Side-chain changes in a minibinder against a DUF4440 protein

A binder at this site on the DUF4440 domain-containing protein from Enterobacteriaceae faces mixed chemistry. Strands present a methionine among polar side chains, two arginines lie nearby, and a loop and a helix add histidines and further charges. Covering such a surface means burying its nonpolar parts without leaving its polar groups short of partners. All structures and binding outcomes described here were computed, and none was measured.

Target sequence: MNADVLALLTLETQRQQALVAGDSVRLAALLADDLVHIHSTGMVQGKAGFLEHVVKMGGFVAIERPTPDIRLLGDIALISGETRNVVRSLHDGAERVRHGFSTLVLRRSPQGWQIILSQMTPFAA

Starting minibinder, 93 residues: SKMAKRVVDFAEEVLEKMGKEKNPFTDGFYEVNELIEDTIELEEEVAKDPSKAGLLQQLKKALRDFLRAVQDKDPSAKQKLKNLLAVLKKVAQ

Structure prediction before any mutation:
């Protein structure tokens, strides 16, 4: 297995673990300072806003994701594929399933790979 | 429908919260994002009934106007939410 592919798969596992734990410190280490996060709604946040969002929602209840596709384009990488994210509603505490296609764009840096764009495209109902 | 009534209740909760927050665009972002998400799901349900095409267009416009106002931190965001709520109540009938 290519070392970059292994590192990117490891990063994706760490990202899911941080999201479920609501661990903003661990999540921040995986995000570039210039992150653009595009919510399934089209609303856009930078790194600080996204980290606060994850903390305030109490982390994800669960993430189920088949092994994603990984594309290496020099110093840029793509992690893409289906995800089933379970979150808890801020309205009534109900668990909500968010099923769709997650795309991450990453940039190589001296500290390792960092996410510069993350986006969820929900499947149509 | 049950979905529509739940979204109405949530929109009313968000509207009340926006009136009480020091900074409704940052302090209430998470509830607003979830409300928009739930409204999009409701749009998809309404779209299944062609007789509601006019109502669907009203809902899409109201949601788009609200989302834009929130994203741009426009002072009209609260009024846009009131407009959205009015359409949501029609959907819930």
């Amino acid at each position: 297995m290519n070392a970059d592919v292994l590192a990117l798969l490891t990063l994706e596992t760490q990202r899911q673990q941080a999201l479920v734990a609501g661990d903003s410190v661990r999540l921040a280490a995986l995000l570039a300072d210039d992150l653009v996060h595009i919510h399934s709604t089209g609303m856009v946040q930078g790194k600080a806003g996204f980290l606060e969002h994850v903390v305030k929602m109490g982390g994800f209840v669960a993430i189920e994701r088949p092994t994603p596709d990984i594309r290496l384009l020099g110093d840029i990488a793509l992690i893409s594929g289906e995800t089933r994210n379970v979150v808890r509603s801020l309205h009534d505490g109900a668990e909500r399933v968010r099923h769709g296609f997650s795309t991450l764009v990453l940039r190589r840096s001296p500290q390792g790979w960092q996410i510069i764009l993350s986006q969820m495209t929900p499947f149509a109902a | 429908s049950k979905m529509a009534k739940r979204v109405v209740d949530f929109a009313e909760e968000v509207l009340e919260k926006m009136g009480k927050e020091k900074n409704p665009f940052t302090d209430g972002f998470y509830e607003v994002n979830e409300l928009i998400e739930d409204t999009i799901e409701l749009e998809e349900e309404v779209a299944k009934d062609p007789s509601k095409a006019g109502l669907l267009q009203q809902l899409k416009k109201a949601l788009r106007d609200f989302l834009r106002a929130v994203q741009d931190k426009d002072p009209s965001a609260k009024q846009k939410l009131k407009n959205l709520l009015a359409v949501l109540k029609k959907v819930a009938q």

The binder's second helix supplied most of the modelled interface, flanked by the first and third. Each variant was built from and compared with the reference, meaning the best design up to that point.

With D38E and L67F together, the predicted hold on the target stayed about the same. The longer E38 reached target H91 and kept the salt bridge to R96, but lost the one to R98. On helix 3, F67 settled against target G42 and M43. The exchange brought no net benefit, and neither mutation was kept.

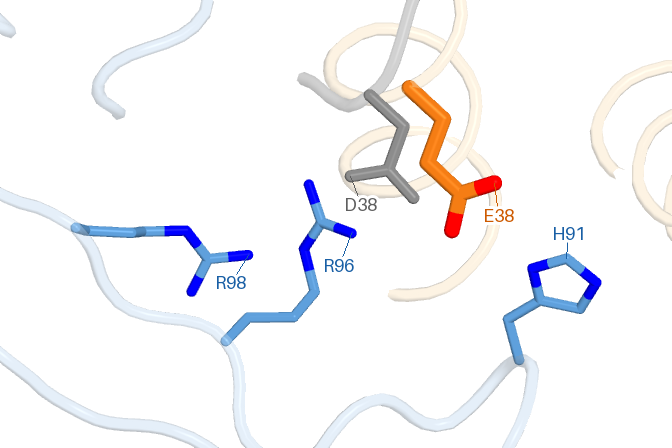
D38E near target H91, R96 and R98, with the old side chain gray, the new one orange and target residues blue. The close-ups each come from a single predicted structure, whose polar contacts are dashed; the text counts only contacts that most of the models share.

The variant combining Y30N and E34Y was predicted to be a far weaker binder and was dropped. N30 still touched H53 and K56 on the target helix but lost E52. Y34 lay against target H53 and L90, giving up the glutamate's hydrogen bonds to S89 and the L90 backbone. Losing those bonds may have been costly, although the two mutations were not separated.

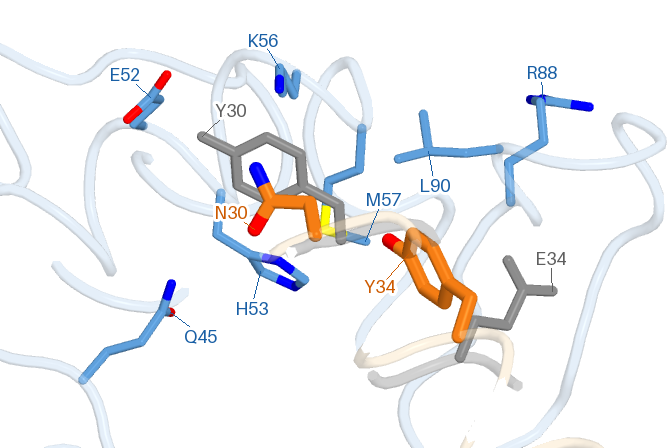
Y30N and E34Y with target residues including E52, H53, K56 and L90.

The E37F and I40L double mutant was expected to bind much as the reference did, and was not retained. F37 still rested on target T41 and R98, without the glutamate's hydrogen bond to S40 or salt bridge to R98. Binder residue 40 only grazed T41, whether isoleucine or leucine.

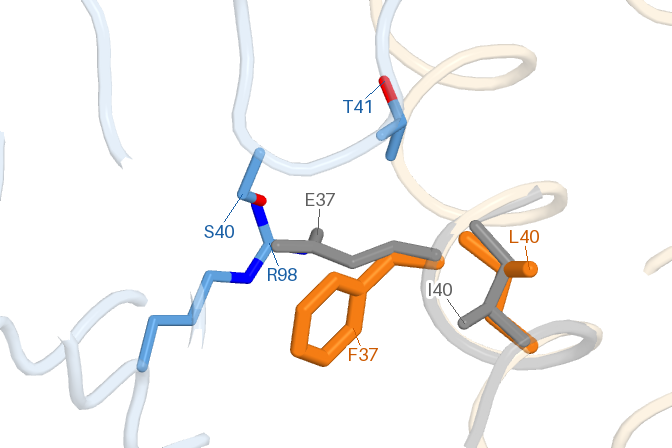
E37F and I40L beside target S40, T41 and R98.

Judged against the reference, E37Y alone conferred essentially no change in predicted binding and was also left behind. Tyrosine likewise kept the packing on target T41 and R98 while losing the polar links. An aromatic face against arginine may roughly compensate for a lost ion pair.

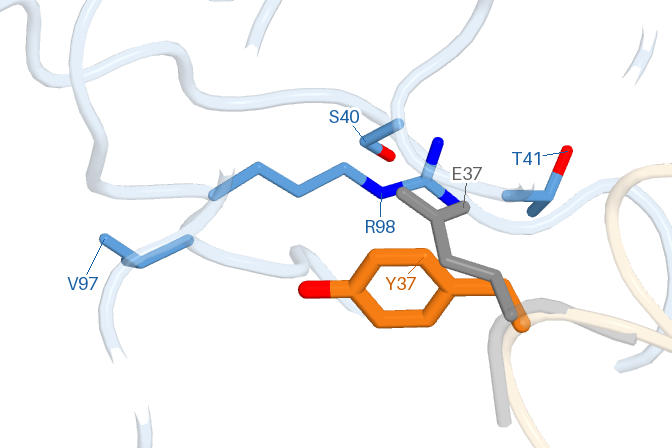
E37Y beside target S40, T41, V97 and R98.

The variant carrying G28L and V70M showed improved computed binding and became the reference. Residue 28 made no lasting target contact before or after, and M70 lacked even the valine's glancing touch on target M43, so direct contacts do not explain the gain. Replacing a glycine may have steadied helix 2, but neither mutation can be credited alone.

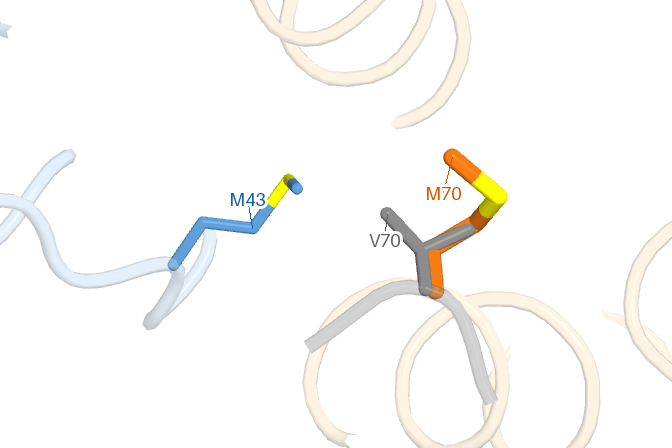
V70M shown with target M43.

Once L67W was made, the modelled interaction remained about as strong as before. Leucine had only brushed target T41 and M43, whereas tryptophan hydrogen-bonded to the T41 backbone and covered G42 and M43. The added contact brought no evident advantage, and leucine stayed.

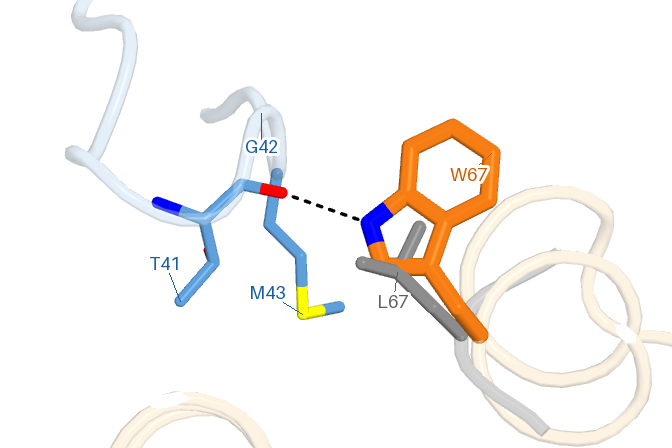
L67W next to target T41, G42 and M43.

With R6F and N33M present, the predicted grip loosened, and the pair was discarded. On helix 1, F6 still touched target H91 but lost the arginine's hydrogen bond to S89 and salt bridge to D92. M33 preserved the packing on target H39, T41 and M43 but not the hydrogen bond to T41. Either loss of polar pairing could have contributed.

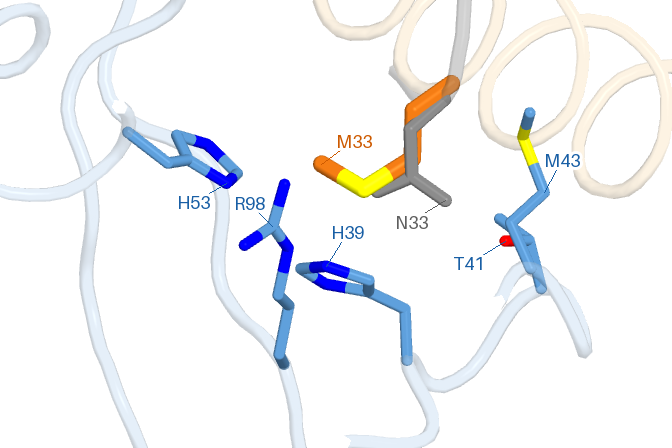
N33M among target H39, T41, M43, H53 and R98.

The E41K variant was predicted to be the stronger binder and was carried forward. This was surprising, since salt bridges to target R96 and R98 gave way to a positive charge near R96. However, binder E34 gained a salt bridge to R96. Helix 2 already carried E34, E37 and D38, so removing another acid may have eased repulsion within the binder and let the others pair better.

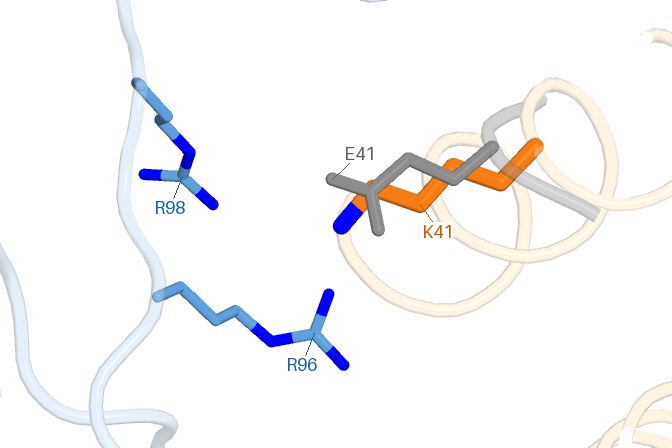
E41K with target R96 and R98.

The F29W and D38W mutant was expected to bind far less avidly than the new reference and was rejected. W29 contacted the same target residues as phenylalanine, namely H39, M43 and Q45, while W38 traded the salt bridge with R96 for packing on H91. The lost ion pair, an awkward fit of the larger rings, or both could have been responsible.

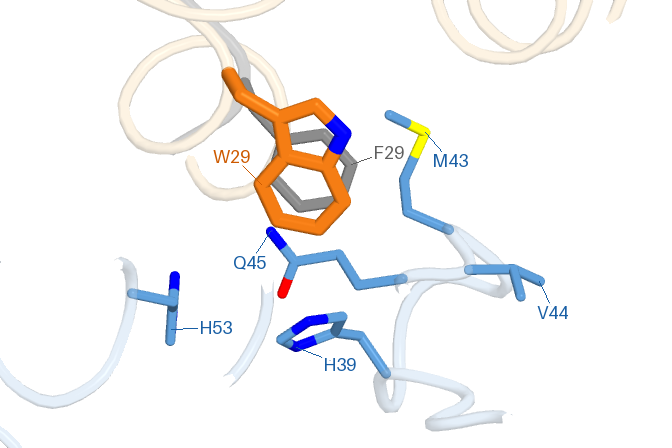
F29W with target H39, M43, V44, Q45 and H53.

Tried again on the reference that now held K41, L67W conferred no appreciable change in predicted binding. The indole again reached the backbone of target T41 and lay over G42 and M43, where leucine had packed only on M43. Because the extra bulk helped in neither background, L67 remained.

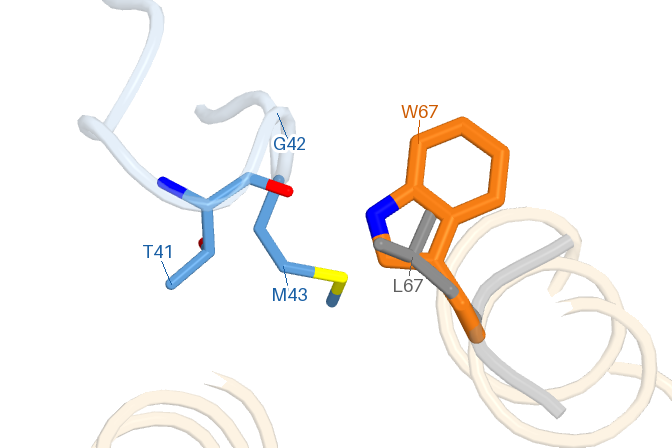
L67W alongside target T41, G42 and M43.

The N33D variant showed essentially unchanged computed binding and was not adopted. Aspartate, almost the same shape as asparagine, kept the packing on target H39 and T41 and the hydrogen bond to T41. That suggested that size and a hydrogen-bond acceptor mattered more here than charge.

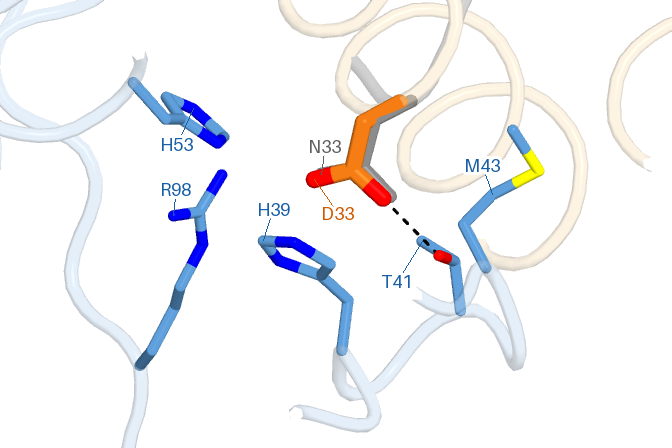
N33D among target H39, T41, M43, H53 and R98.

Once F29Y was made, the predicted interaction was undermined, so phenylalanine stayed. Tyrosine retained the ring contacts with target H39, M43 and Q45 and even added a hydrogen bond to the V44 backbone, but binder L67 lost its packing on M43. The new bond may not have repaid the cost of taking the hydroxyl out of water and disturbing its neighbours.

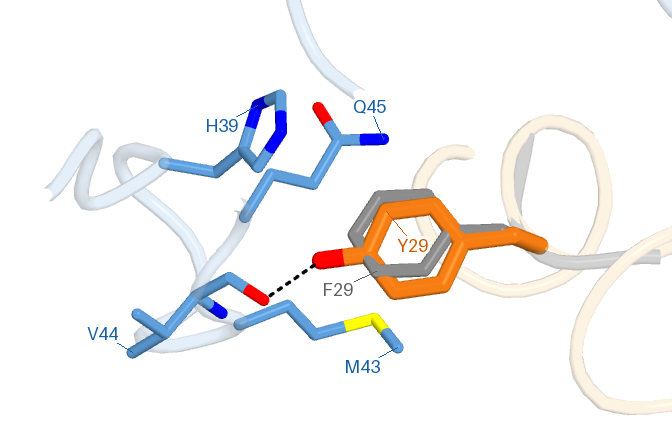
F29Y against target H39, M43, V44 and Q45.

With Y30S in place, the predicted hold tightened, and this variant became the reference. Tyrosine had touched target H53, K56 and L90 and hydrogen-bonded to the backbone of G49 and H53, whereas serine simply hydrogen-bonded to H53. Meanwhile, binder R6 regained its contacts with target S89 and H91, and binder E13 its bond to H91. A smaller residue may have let the whole binder seat better. In hindsight, this cast suspicion on E34Y in the earlier pairing with Y30N, without settling the matter.

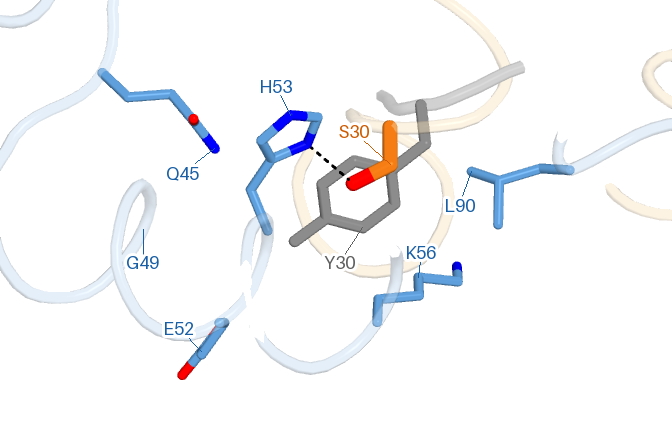
Y30S with target residues including G49, H53, K56 and L90.

The F29N variant was the weaker binder by prediction and was set aside. Asparagine hydrogen-bonded to the backbone of target V44 and still touched Q45, but lost the ring's packing on H39, M43 and V44. Binder Q71 also lost its own bond to that backbone. As with tyrosine, a polar group seemed to suit this patch less well than a plain phenyl ring.

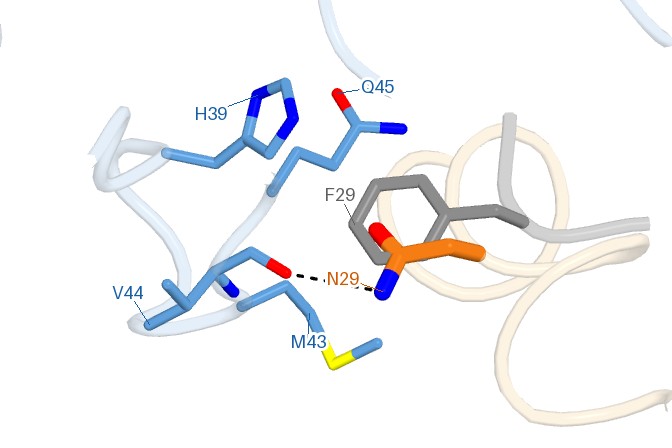
F29N against target H39, M43, V44 and Q45.

The E44G mutant was expected to bind about as well as the reference, which therefore stood. Glutamate had scarcely reached target A125 and glycine made no persistent contact, consistent with a position at the edge of the interface.

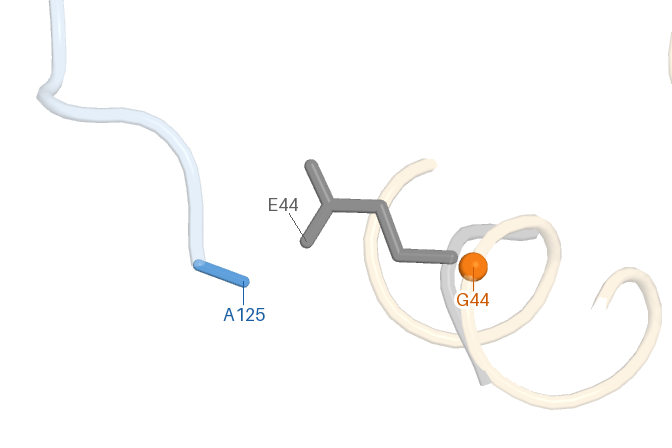
E44G shown with target A125.

Relative to the reference, R6K conferred no real change in predicted binding and was not kept. Lysine only skimmed target H91, losing the hydrogen bond to S89 and the salt bridge to D92. Relief of repulsion from target R96, along with a regained bond from binder E34 to the H91 backbone, may have offset those losses.

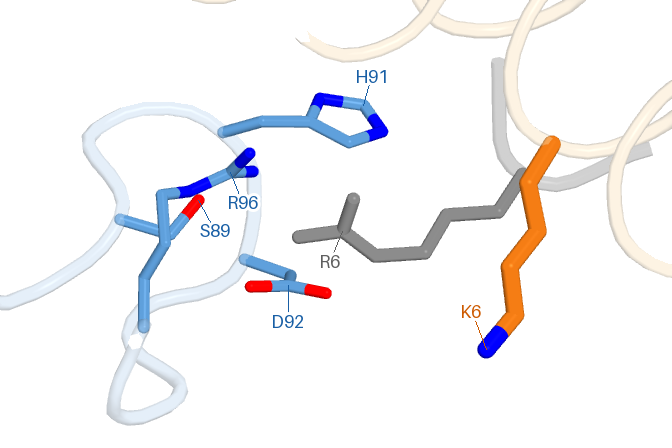
R6K near target S89, H91, D92 and R96.

The best design overall carried G28L, Y30S, E41K and V70M. Its predicted binding was far better than that of the starting design, and its interface was modelled with confidence.

Final sequence: SKMAKRVVDFAEEVLEKMGKEKNPFTDLFSEVNELIEDTIKLEEEVAKDPSKAGLLQQLKKALRDFLRAMQDKDPSAKQKLKNLLAVLKKVAQ

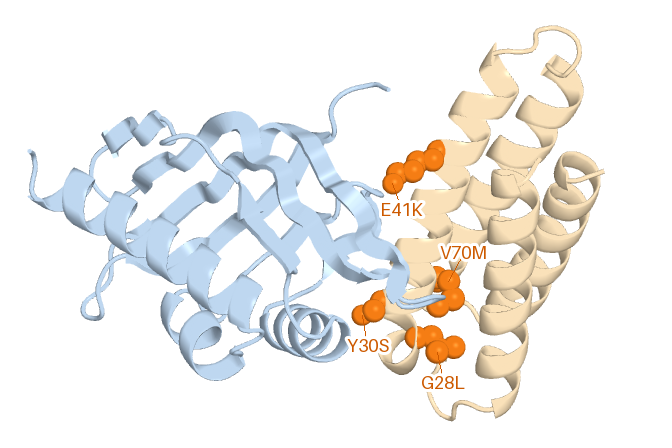
The final complex, with the target pale blue, the binder pale orange and side chains that differ from the start as orange spheres.

For this target, the predictions favor a central helix with a nonpolar patch followed by an acidic stretch. Binder position 29 is best as phenylalanine, lying over target H39, M43, V44 and Q45, with binder I36 and L67 helping to cover M43. Position 30 suits a small serine facing target H53, and position 33 takes a short acceptor, asparagine or aspartate, for target T41. Binder E34, E37 and D38 meet the target arginines, and E34 also holds target S89 and the L90 backbone. Position 37 tolerates an aromatic ring, however, and position 41 does better as lysine than as another acid. L28 and M70 are favored as a pair despite having no steady contact with the target.

The predictions argue against tyrosine or asparagine at 29, and against the combinations that put large aromatics at 34 or 38 or made both 6 and 33 nonpolar. They offer no reward for extra bulk at 67, where added contacts left modelled binding about the same.